# Substitutions in a minibinder against a Microbacterium DUF4279 protein

The target is a DUF4279 domain-containing protein from an unclassified Microbacterium; the sequence used may be a single domain of it. The modelled site spans β-strands and neighboring loops that carry aromatic, aliphatic and charged side chains.

Target sequence: MTPARSVPLYDDDEGHVILSVTVFGQDEVPGLDALTEHREADGVRYDIESSSFDETDAGARADKLNDAILERVALLGPAAEALHRADVWVRFFVTLPRGAETLRADTVRALADVNATLWIDA

Starting minibinder, 86 residues: MSDELVEELVERVIEAIPDLSDNELEIVAEAAVRQAIESVGNPERKRAYLKLLRHLRHALASRGRDPEEARKFLEKYREVRRRLAQ

Backbone model:
Amino acid sequence: MTPARSVPLYDDDEGHVILSVTVFGQDEVPGLDALTEHREADGVRYDIESSSFDETDAGARADKLNDAILERVALLGPAAEALHRADVWVRFFVTLPRGAETLRADTVRALADVNATLWIDA
Amino acid sequence: MSDELVEELVERVIEAIPDLSDNELEIVAEAAVRQAIESVGNPERKRAYLKLLRHLRHALASRGRDPEEARKFLEKYREVRRRLAQ
């Protein structure tokens, strides 16, 4: 048995999850009124305020995460056509506790429908 | 400072993250790393500062347009983990 040298700095038993959504464009992207717009040197960035929760039960944590992603996809609905433009990048970013996490088929489909990249930090 | 005050401080900093510049985020993250290391003997403080670090790391990565920009913070975080694992 390996000694506790691999014990993480953080406690995975707390099940802390952080989700954020960012859309990058070269120019303004129509339909993102629900997001906060930031002008940058190289274009425009739109943010949905990040959300976080604690959930130690794996099933409940998965349900909460999948539902949160679906809610965010719905906010992007007015922009759906524009999100597929080559100069637009949609990113969902999730910070996860250690271990496995489930994405349901409806969530994976919803992410694809808005042309989203999924970044995972675990 | 009491453990309850540390938890309150951490929550206030997390709430302020959207208003911080990238430079300010990096400064706060460096301070949070130091506080986490100093809190190794106090589980409640360690937990609070580690929660803060997760949010700061997430915020820094979310502002970058590619994963390479995010790795700066991860490198610092990896060093903290190495020290605490010894």
């Amino acid at each position: 048995m390996t000694p506790a040298r691999s014990v993480p700095l953080y406690d995975d038993d707390e099940g802390h999850v952080i989700l954020s959504v960012t859309v990058f464009g070269q120019d303004e992207v129509p339909g993102l009124d629900a997001l906060t717009e930031h002008r940058e040197a190289d274009g425009v960035r739109y943010d949905i305020e990040s959300s976080s929760f604690d959930e130690t039960d794996a099933g409940a944590r998965a349900d909460k995460l999948n539902d949160a992603i679906l809610e965010r996809v719905a906010l992007l609905g007015p922009a759906a056509e524009a999100l597929h433009r080559a100069d637009v990048w949609v990113r969902f970013f999730v910070t996860l506790p250690r271990g496995a996490e489930t994405l349901r088929a409806d969530t994976v489909r919803a992410l694809a429908d808005v042309n989203a990249t999924l970044w995972i930090d675990a | 400072m009491s453990d309850e005050l540390v938890e309150e401080l951490v929550e206030r900093v997390i709430e302020a993250i959207p208003d911080l510049s990238d430079n300010e985020l990096e400064i706060v993250a460096e301070a949070a790393v130091r506080q986490a290391i100093e809190s190794v003997g106090n589980p409640e403080r360690k937990r609070a500062y580690l929660k803060l670090l997760r949010h700061l790391r997430h915020a820094l990565a979310s502002r970058g347009r590619d994963p390479e920009e995010a790795r700066k913070f991860l490198e610092k975080y990896r060093e903290v983990r190495r020290r605490l694992a010894q």

The starting binder meets the target mainly through helix 3, the following loop and the beginning of helix 4. All structures and effects come from comparing computed models of the complex, not from measurement. Each design adds a substitution to the parent, the best binder up to that point.

## Tyr77→Trp

Tyr77→Trp probably makes no real difference to predicted affinity. Neither ring holds a steady contact with the target from this position in helix 4, and the parent keeps tyrosine.

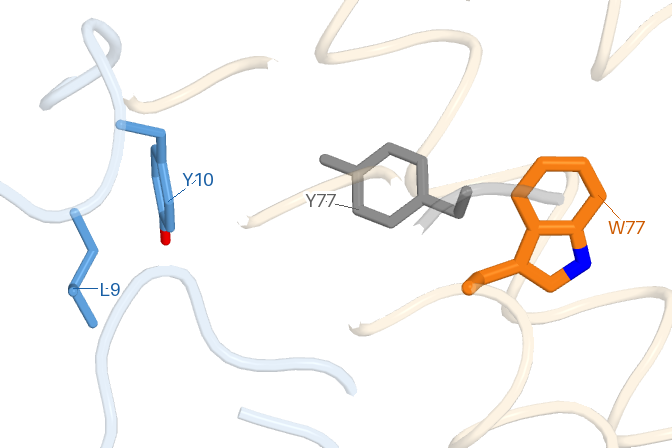
Tyr77→Trp, with the old side chain in gray, the new one in orange, and target Leu9 and Tyr10 in blue. Each close-up shows one of several predicted models, with close polar atoms joined by dashes; the text counts only contacts that most of the models share.

## Arg63→Trp

Arg63→Trp in helix 3 is predicted to strongly disfavor binding. The arginine only grazes target Arg91, yet with tryptophan the binder cannot be placed reliably on the target. The bulky ring may not fit, although there are no dependable contacts to confirm this. Arginine stays.

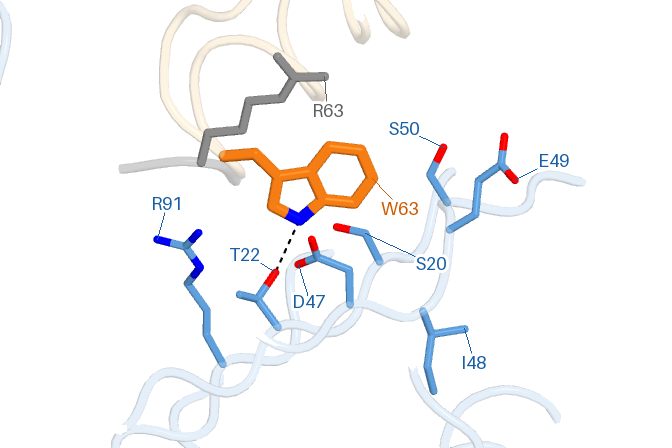
Arg63→Trp, with target residues including Ser20, Thr22, Glu49 and Arg91.

## His55→Tyr

Relative to the parent, His55→Tyr is predicted to leave binding about the same. Both rings, projecting from helix 3, hydrogen-bond to target His16 and rest against Ile18. Tyrosine also packs against target His16 and Ser52 and hydrogen-bonds to the serine. Binder Arg54 gains contacts with target Asp13 and His16, while binder Lys51 loses its contact with that histidine. The exchange brings no net benefit and is not kept.

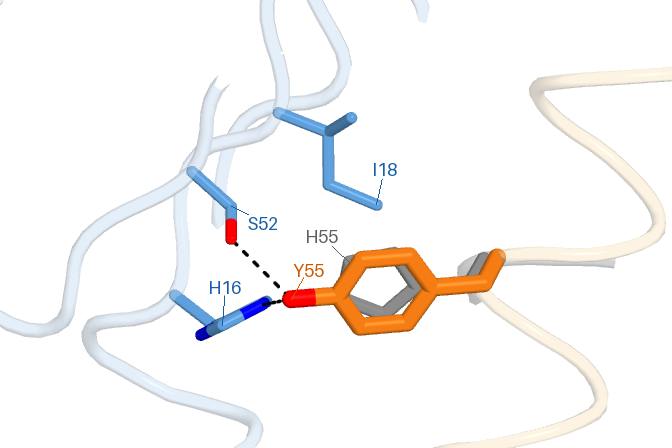
His55→Tyr, with target His16, Ile18 and Ser52.

## Arg71→Gln

With Arg71→Gln, the modelled binder appears to bind more tightly. Neither side chain at this helix 4 position touches the target steadily, so direct contacts do not explain the gain. This design becomes the parent.

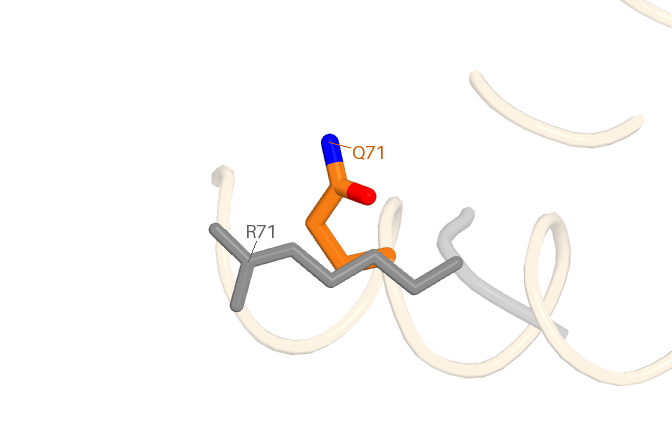
Arg71→Gln, with no target residue near enough to be drawn.

## Leu50→Asn

The expected result of Leu50→Asn is little or no change in affinity. Leucine in helix 3 lies against target Leu9, whereas the polar asparagine only brushes target Asp11. A new salt bridge between binder Arg54 and target Asp12 may offset the lost hydrophobic contact. The parent is retained.

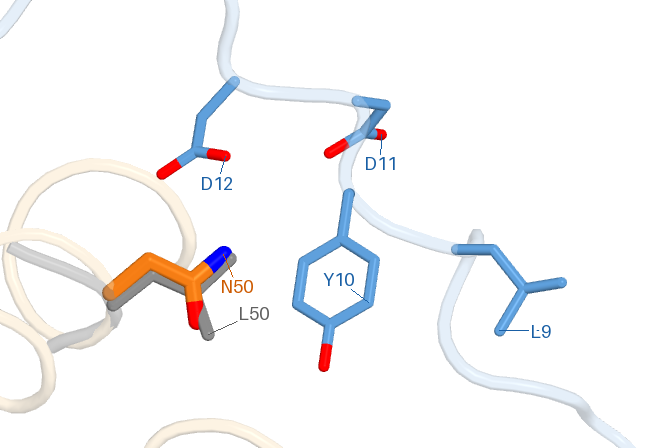
Leu50→Asn, with target Leu9, Tyr10, Asp11 and Asp12.

## Ser62→Gly

Ser62→Gly, late in helix 3, has a roughly neutral influence on predicted binding. Packing against target Phe93 disappears, and binder Leu50 picks up target Tyr10. The hydrogen bond to target Arg91 comes from the backbone and survives, which may be why the side chain is dispensable. The parent keeps serine.

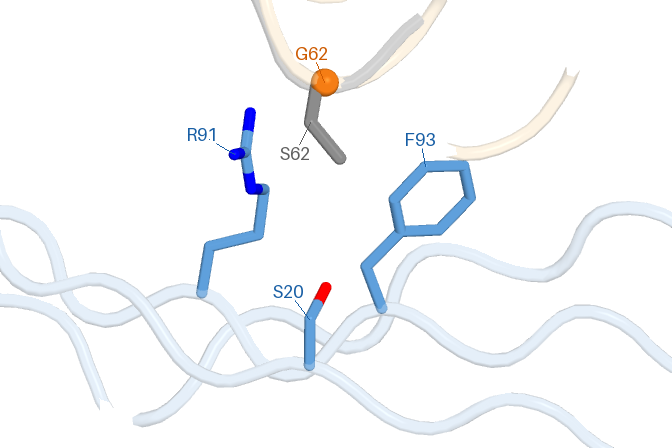
Ser62→Gly, with target Ser20, Arg91 and Phe93.

## Val40→Leu

Val40→Leu is predicted to give a binder on a par with the parent. This loop residue trades a glancing contact with target Val7 for packing against Ala4, and binder Arg54 gains a hydrogen bond to the backbone of target Asp11. These peripheral changes seem to matter little, and valine stays.

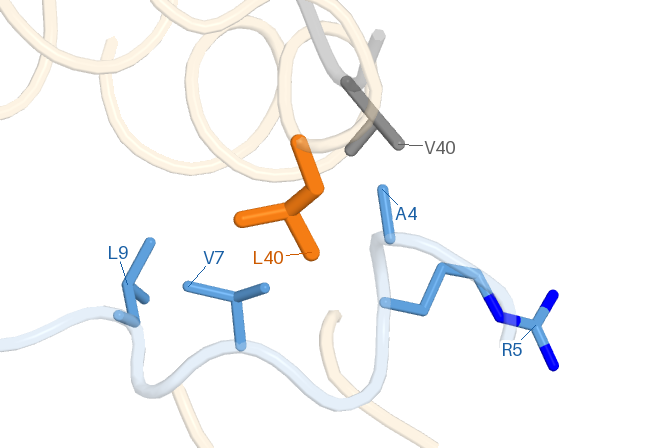
Val40→Leu, with target Ala4, Arg5, Val7 and Leu9.

## Arg81→Lys

With Arg81→Lys, the binder is computed to bind about as tightly as before. The helix 4 side chain keeps its positive charge and moves its packing from target Leu9 to Tyr10, apparently an even trade. The parent is unchanged.

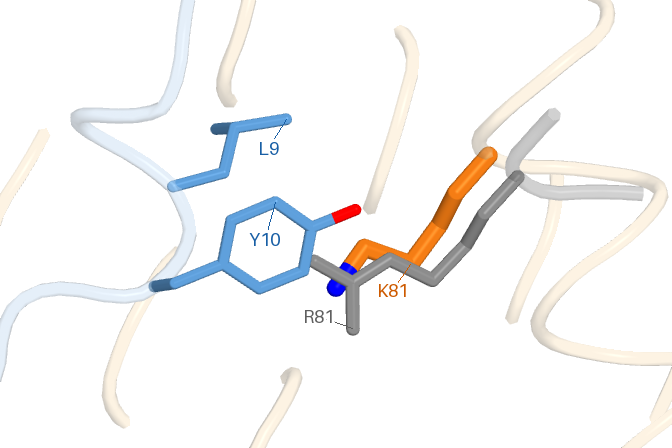
Arg81→Lys, with target Leu9 and Tyr10.

## Ala61→Thr

Ala61→Thr probably has no real effect on computed affinity. Alanine in helix 3 sits against target Phe93, and threonine keeps that contact while reaching target Trp119. There seems to be room for a slightly larger side chain but no reward for it, so alanine remains.

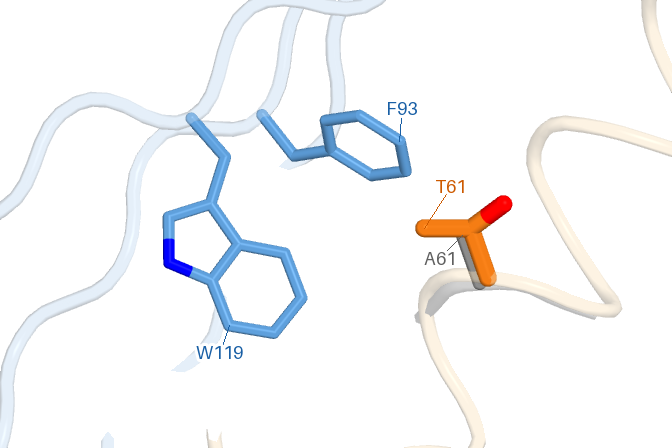
Ala61→Thr, with target Phe93 and Trp119.

## His58→Asp

His58→Asp, within the binding face of helix 3, strongly disfavors predicted binding. Histidine nestles among target Ile18, Ser20, Phe93, Val94 and Thr95, hydrogen-bonding to the serine and threonine. Aspartate keeps only the packing with target Ile18 and Phe93 and the bond to Thr95. The binder also shifts, so that its Ala61 backbone bonds to target Arg91 and its Arg63 meets the like-charged target Arg45.

A short carboxylate probably fills this partly hydrophobic surface poorly and is costly to remove from water. Histidine is kept.

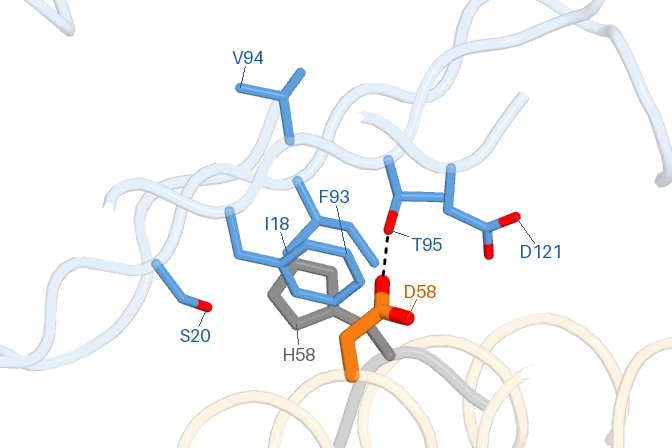
His58→Asp, with target residues including Ile18, Ser20, Phe93 and Thr95.

## Arg65→Val

Against the parent, Arg65→Val is predicted to make a poorer binder. The parent's arginine, in the loop between helices 3 and 4, lies against target Phe24 and forms salt bridges with Glu40 and Asp42. The short, uncharged valine loses these contacts and merely skims target Trp89 and Trp119, which likely explains the decline. It is not adopted.

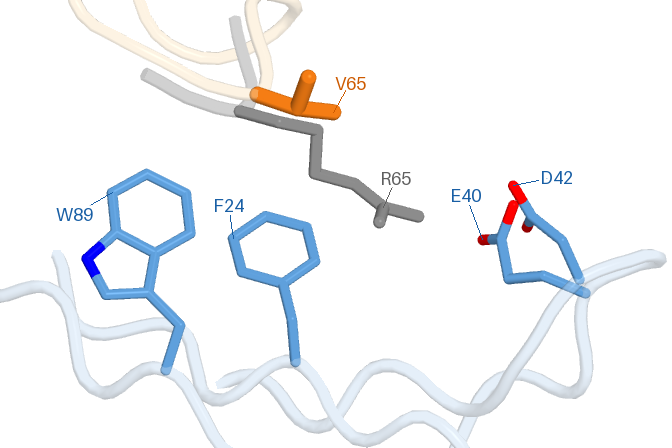
Arg65→Val, with target Phe24, Glu40, Asp42 and Trp89.

## Leu50→Lys

With Leu50→Lys, the modelled binder appears to bind far less tightly. Packing against target Leu9 is lost, lysine finds no steady partner, the binder shifts, and its Lys51 leaves target His16. Asparagine gives up the same leucine contact without penalty, so the cause may be lysine's charge or length, though the contacts do not show how. Leucine stays.

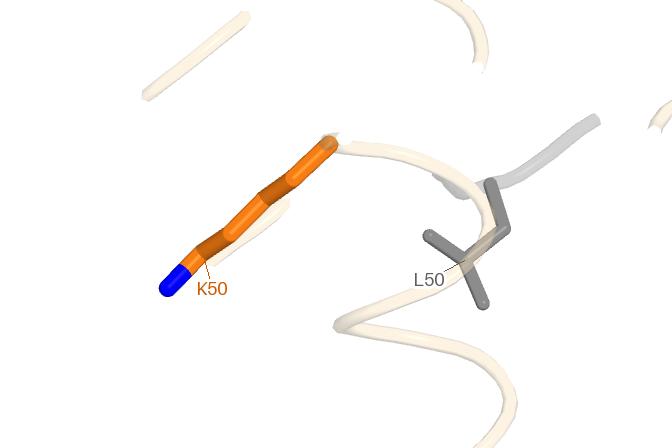
Leu50→Lys, with the old binder laid onto the new pose and no target residue close enough to be drawn.

## Arg65→Tyr

The prediction for Arg65→Tyr is a probable loss in affinity. Tyrosine preserves the contact with target Phe24 and adds Trp89, but cannot form the salt bridges to target Glu40 and Asp42. Aromatic packing seems an inadequate replacement for charge pairing, even with a new bridge from binder Arg54 to target Asp12. The parent stands.

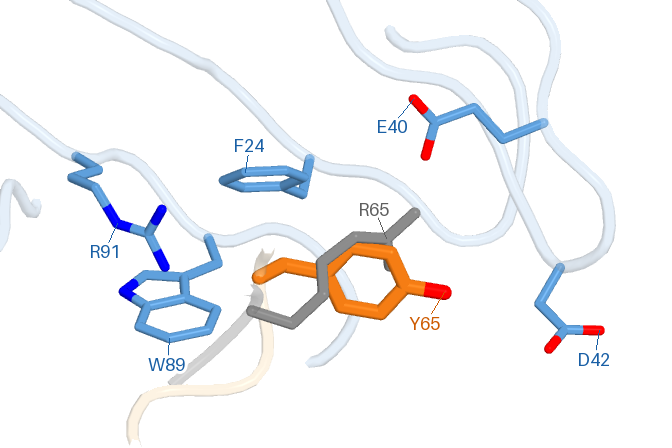
Arg65→Tyr, with target Phe24, Glu40, Asp42, Trp89 and Arg91.

## Ala61→Arg

Ala61→Arg is computed to work strongly against binding. Arginine retains the contact with target Phe93 and even forms a salt bridge with Asp121, but binder Pro67 and Ala70 both lose their packing against target Trp119. Since threonine is tolerated, the much longer side chain may be disturbing the seating of helix 4. It is discarded.

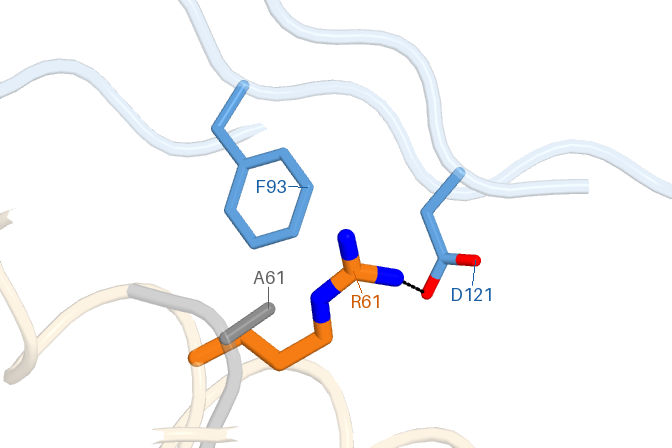
Ala61→Arg, with target Phe93 and Asp121.

## Val28→Leu

Compared with the parent, Val28→Leu is predicted to make a better binder. This helix 2 position has no steady target contact before or after, but the pose changes. The backbone of binder Ser62 gains a hydrogen bond to target Thr22, and binder Arg63 settles against target Arg45 despite their like charges. Leucine may act indirectly, by altering packing within the binder. This design, which also carries Gln71, becomes the parent.

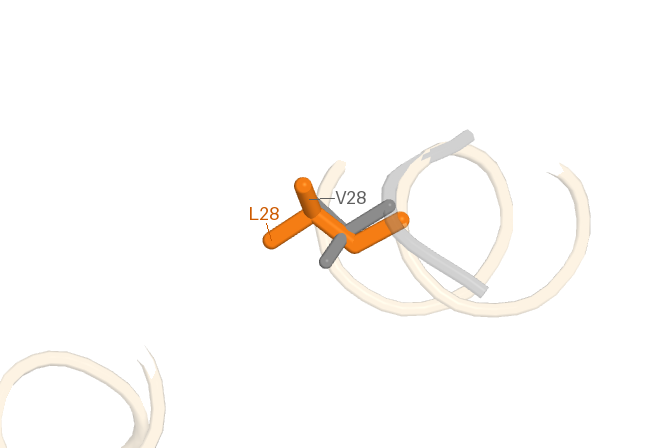
Val28→Leu, with no target residue near enough to be drawn.

## Arg65→Pro

With Arg65→Pro, the binder is expected to bind less tightly. In the new parent, arginine packs against target Phe24, Asp42 and Gly43, bridges to Glu40 and Asp42, and hydrogen-bonds to the target backbone at Gly25 and Val44. Proline offers only contact with target Phe24 and a backbone hydrogen bond to Arg91, while binder Ala85 gains target Leu9. The lost polar network probably outweighs these additions, and arginine is retained.

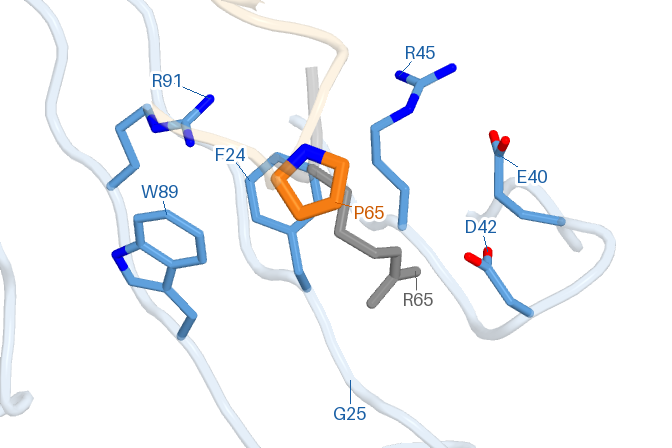
Arg65→Pro, with target residues including Phe24, Gly25, Glu40, Asp42 and Arg91.

## Ala61→Ser

Ala61→Ser probably leaves predicted affinity where it is. Both small residues touch target Phe93 and hydrogen-bond through their backbone to target Arg91. The hydroxyl finds no new target partner, and the parent keeps alanine.

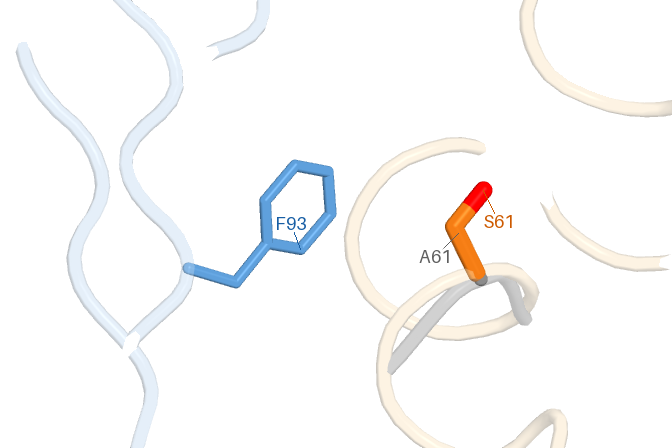
Ala61→Ser, with target Phe93.

## Arg65→Asp

Arg65→Asp in the binding loop is predicted to heavily disfavor binding. Aspartate still touches target Phe24, but loses arginine's salt bridges and hydrogen bonds and puts a negative charge beside target Asp42. Repulsion plausibly explains why it costs more than the uncharged replacements. It is not carried forward.

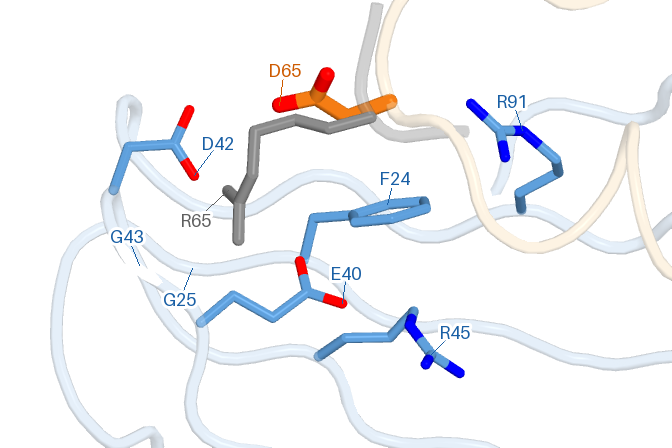
Arg65→Asp, with target residues including Phe24, Glu40, Asp42 and Gly43.

## Val28→Leu/Arg71→Gln

The best design overall is Val28→Leu/Arg71→Gln, predicted to bind far better than the starting binder. Neither substitution makes a steady target contact when introduced, although binder Gln71 rests against target Trp119 in the final complex.

Final sequence: MSDELVEELVERVIEAIPDLSDNELEILAEAAVRQAIESVGNPERKRAYLKLLRHLRHALASRGRDPEEAQKFLEKYREVRRRLAQ

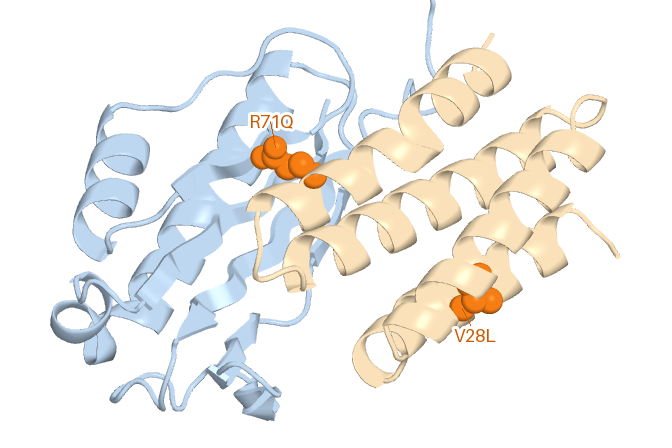
The final complex, with the target in pale blue, the binder in pale orange and the Val28→Leu/Arg71→Gln side chains as orange spheres.

## What the target wants from a binder

The predictions favor an interface built around binder His58 and Arg65. Histidine supplies a ring that packs against target Ile18 and Phe93 while the residue hydrogen-bonds to Ser20 and Thr95, although aspartate is the only alternative tested. Arginine supplies a long, positive side chain that crosses target Phe24 to reach Glu40 and Asp42, and every replacement tried lowers predicted binding.

Binder position 61 suits a small residue such as alanine, serine or threonine, which appears to leave helix 4 free to lie against target Trp119. In the final model, binder Arg54 and Arg81 also pair with the acidic loop around target Asp11, and binder Arg57 with target Asp121, though these bridges are not tested individually. The substitutions tried at binder positions 40, 55, 62, 77 and 81 make little difference, whereas Leu28 and Gln71 are favored, possibly for indirect reasons.

The predictions argue against aspartate at binder position 58 or 65, arginine at 61, tryptophan at 63 and lysine at 50. They favor preserving the central packing and charge pairing over adding a new contact at their expense.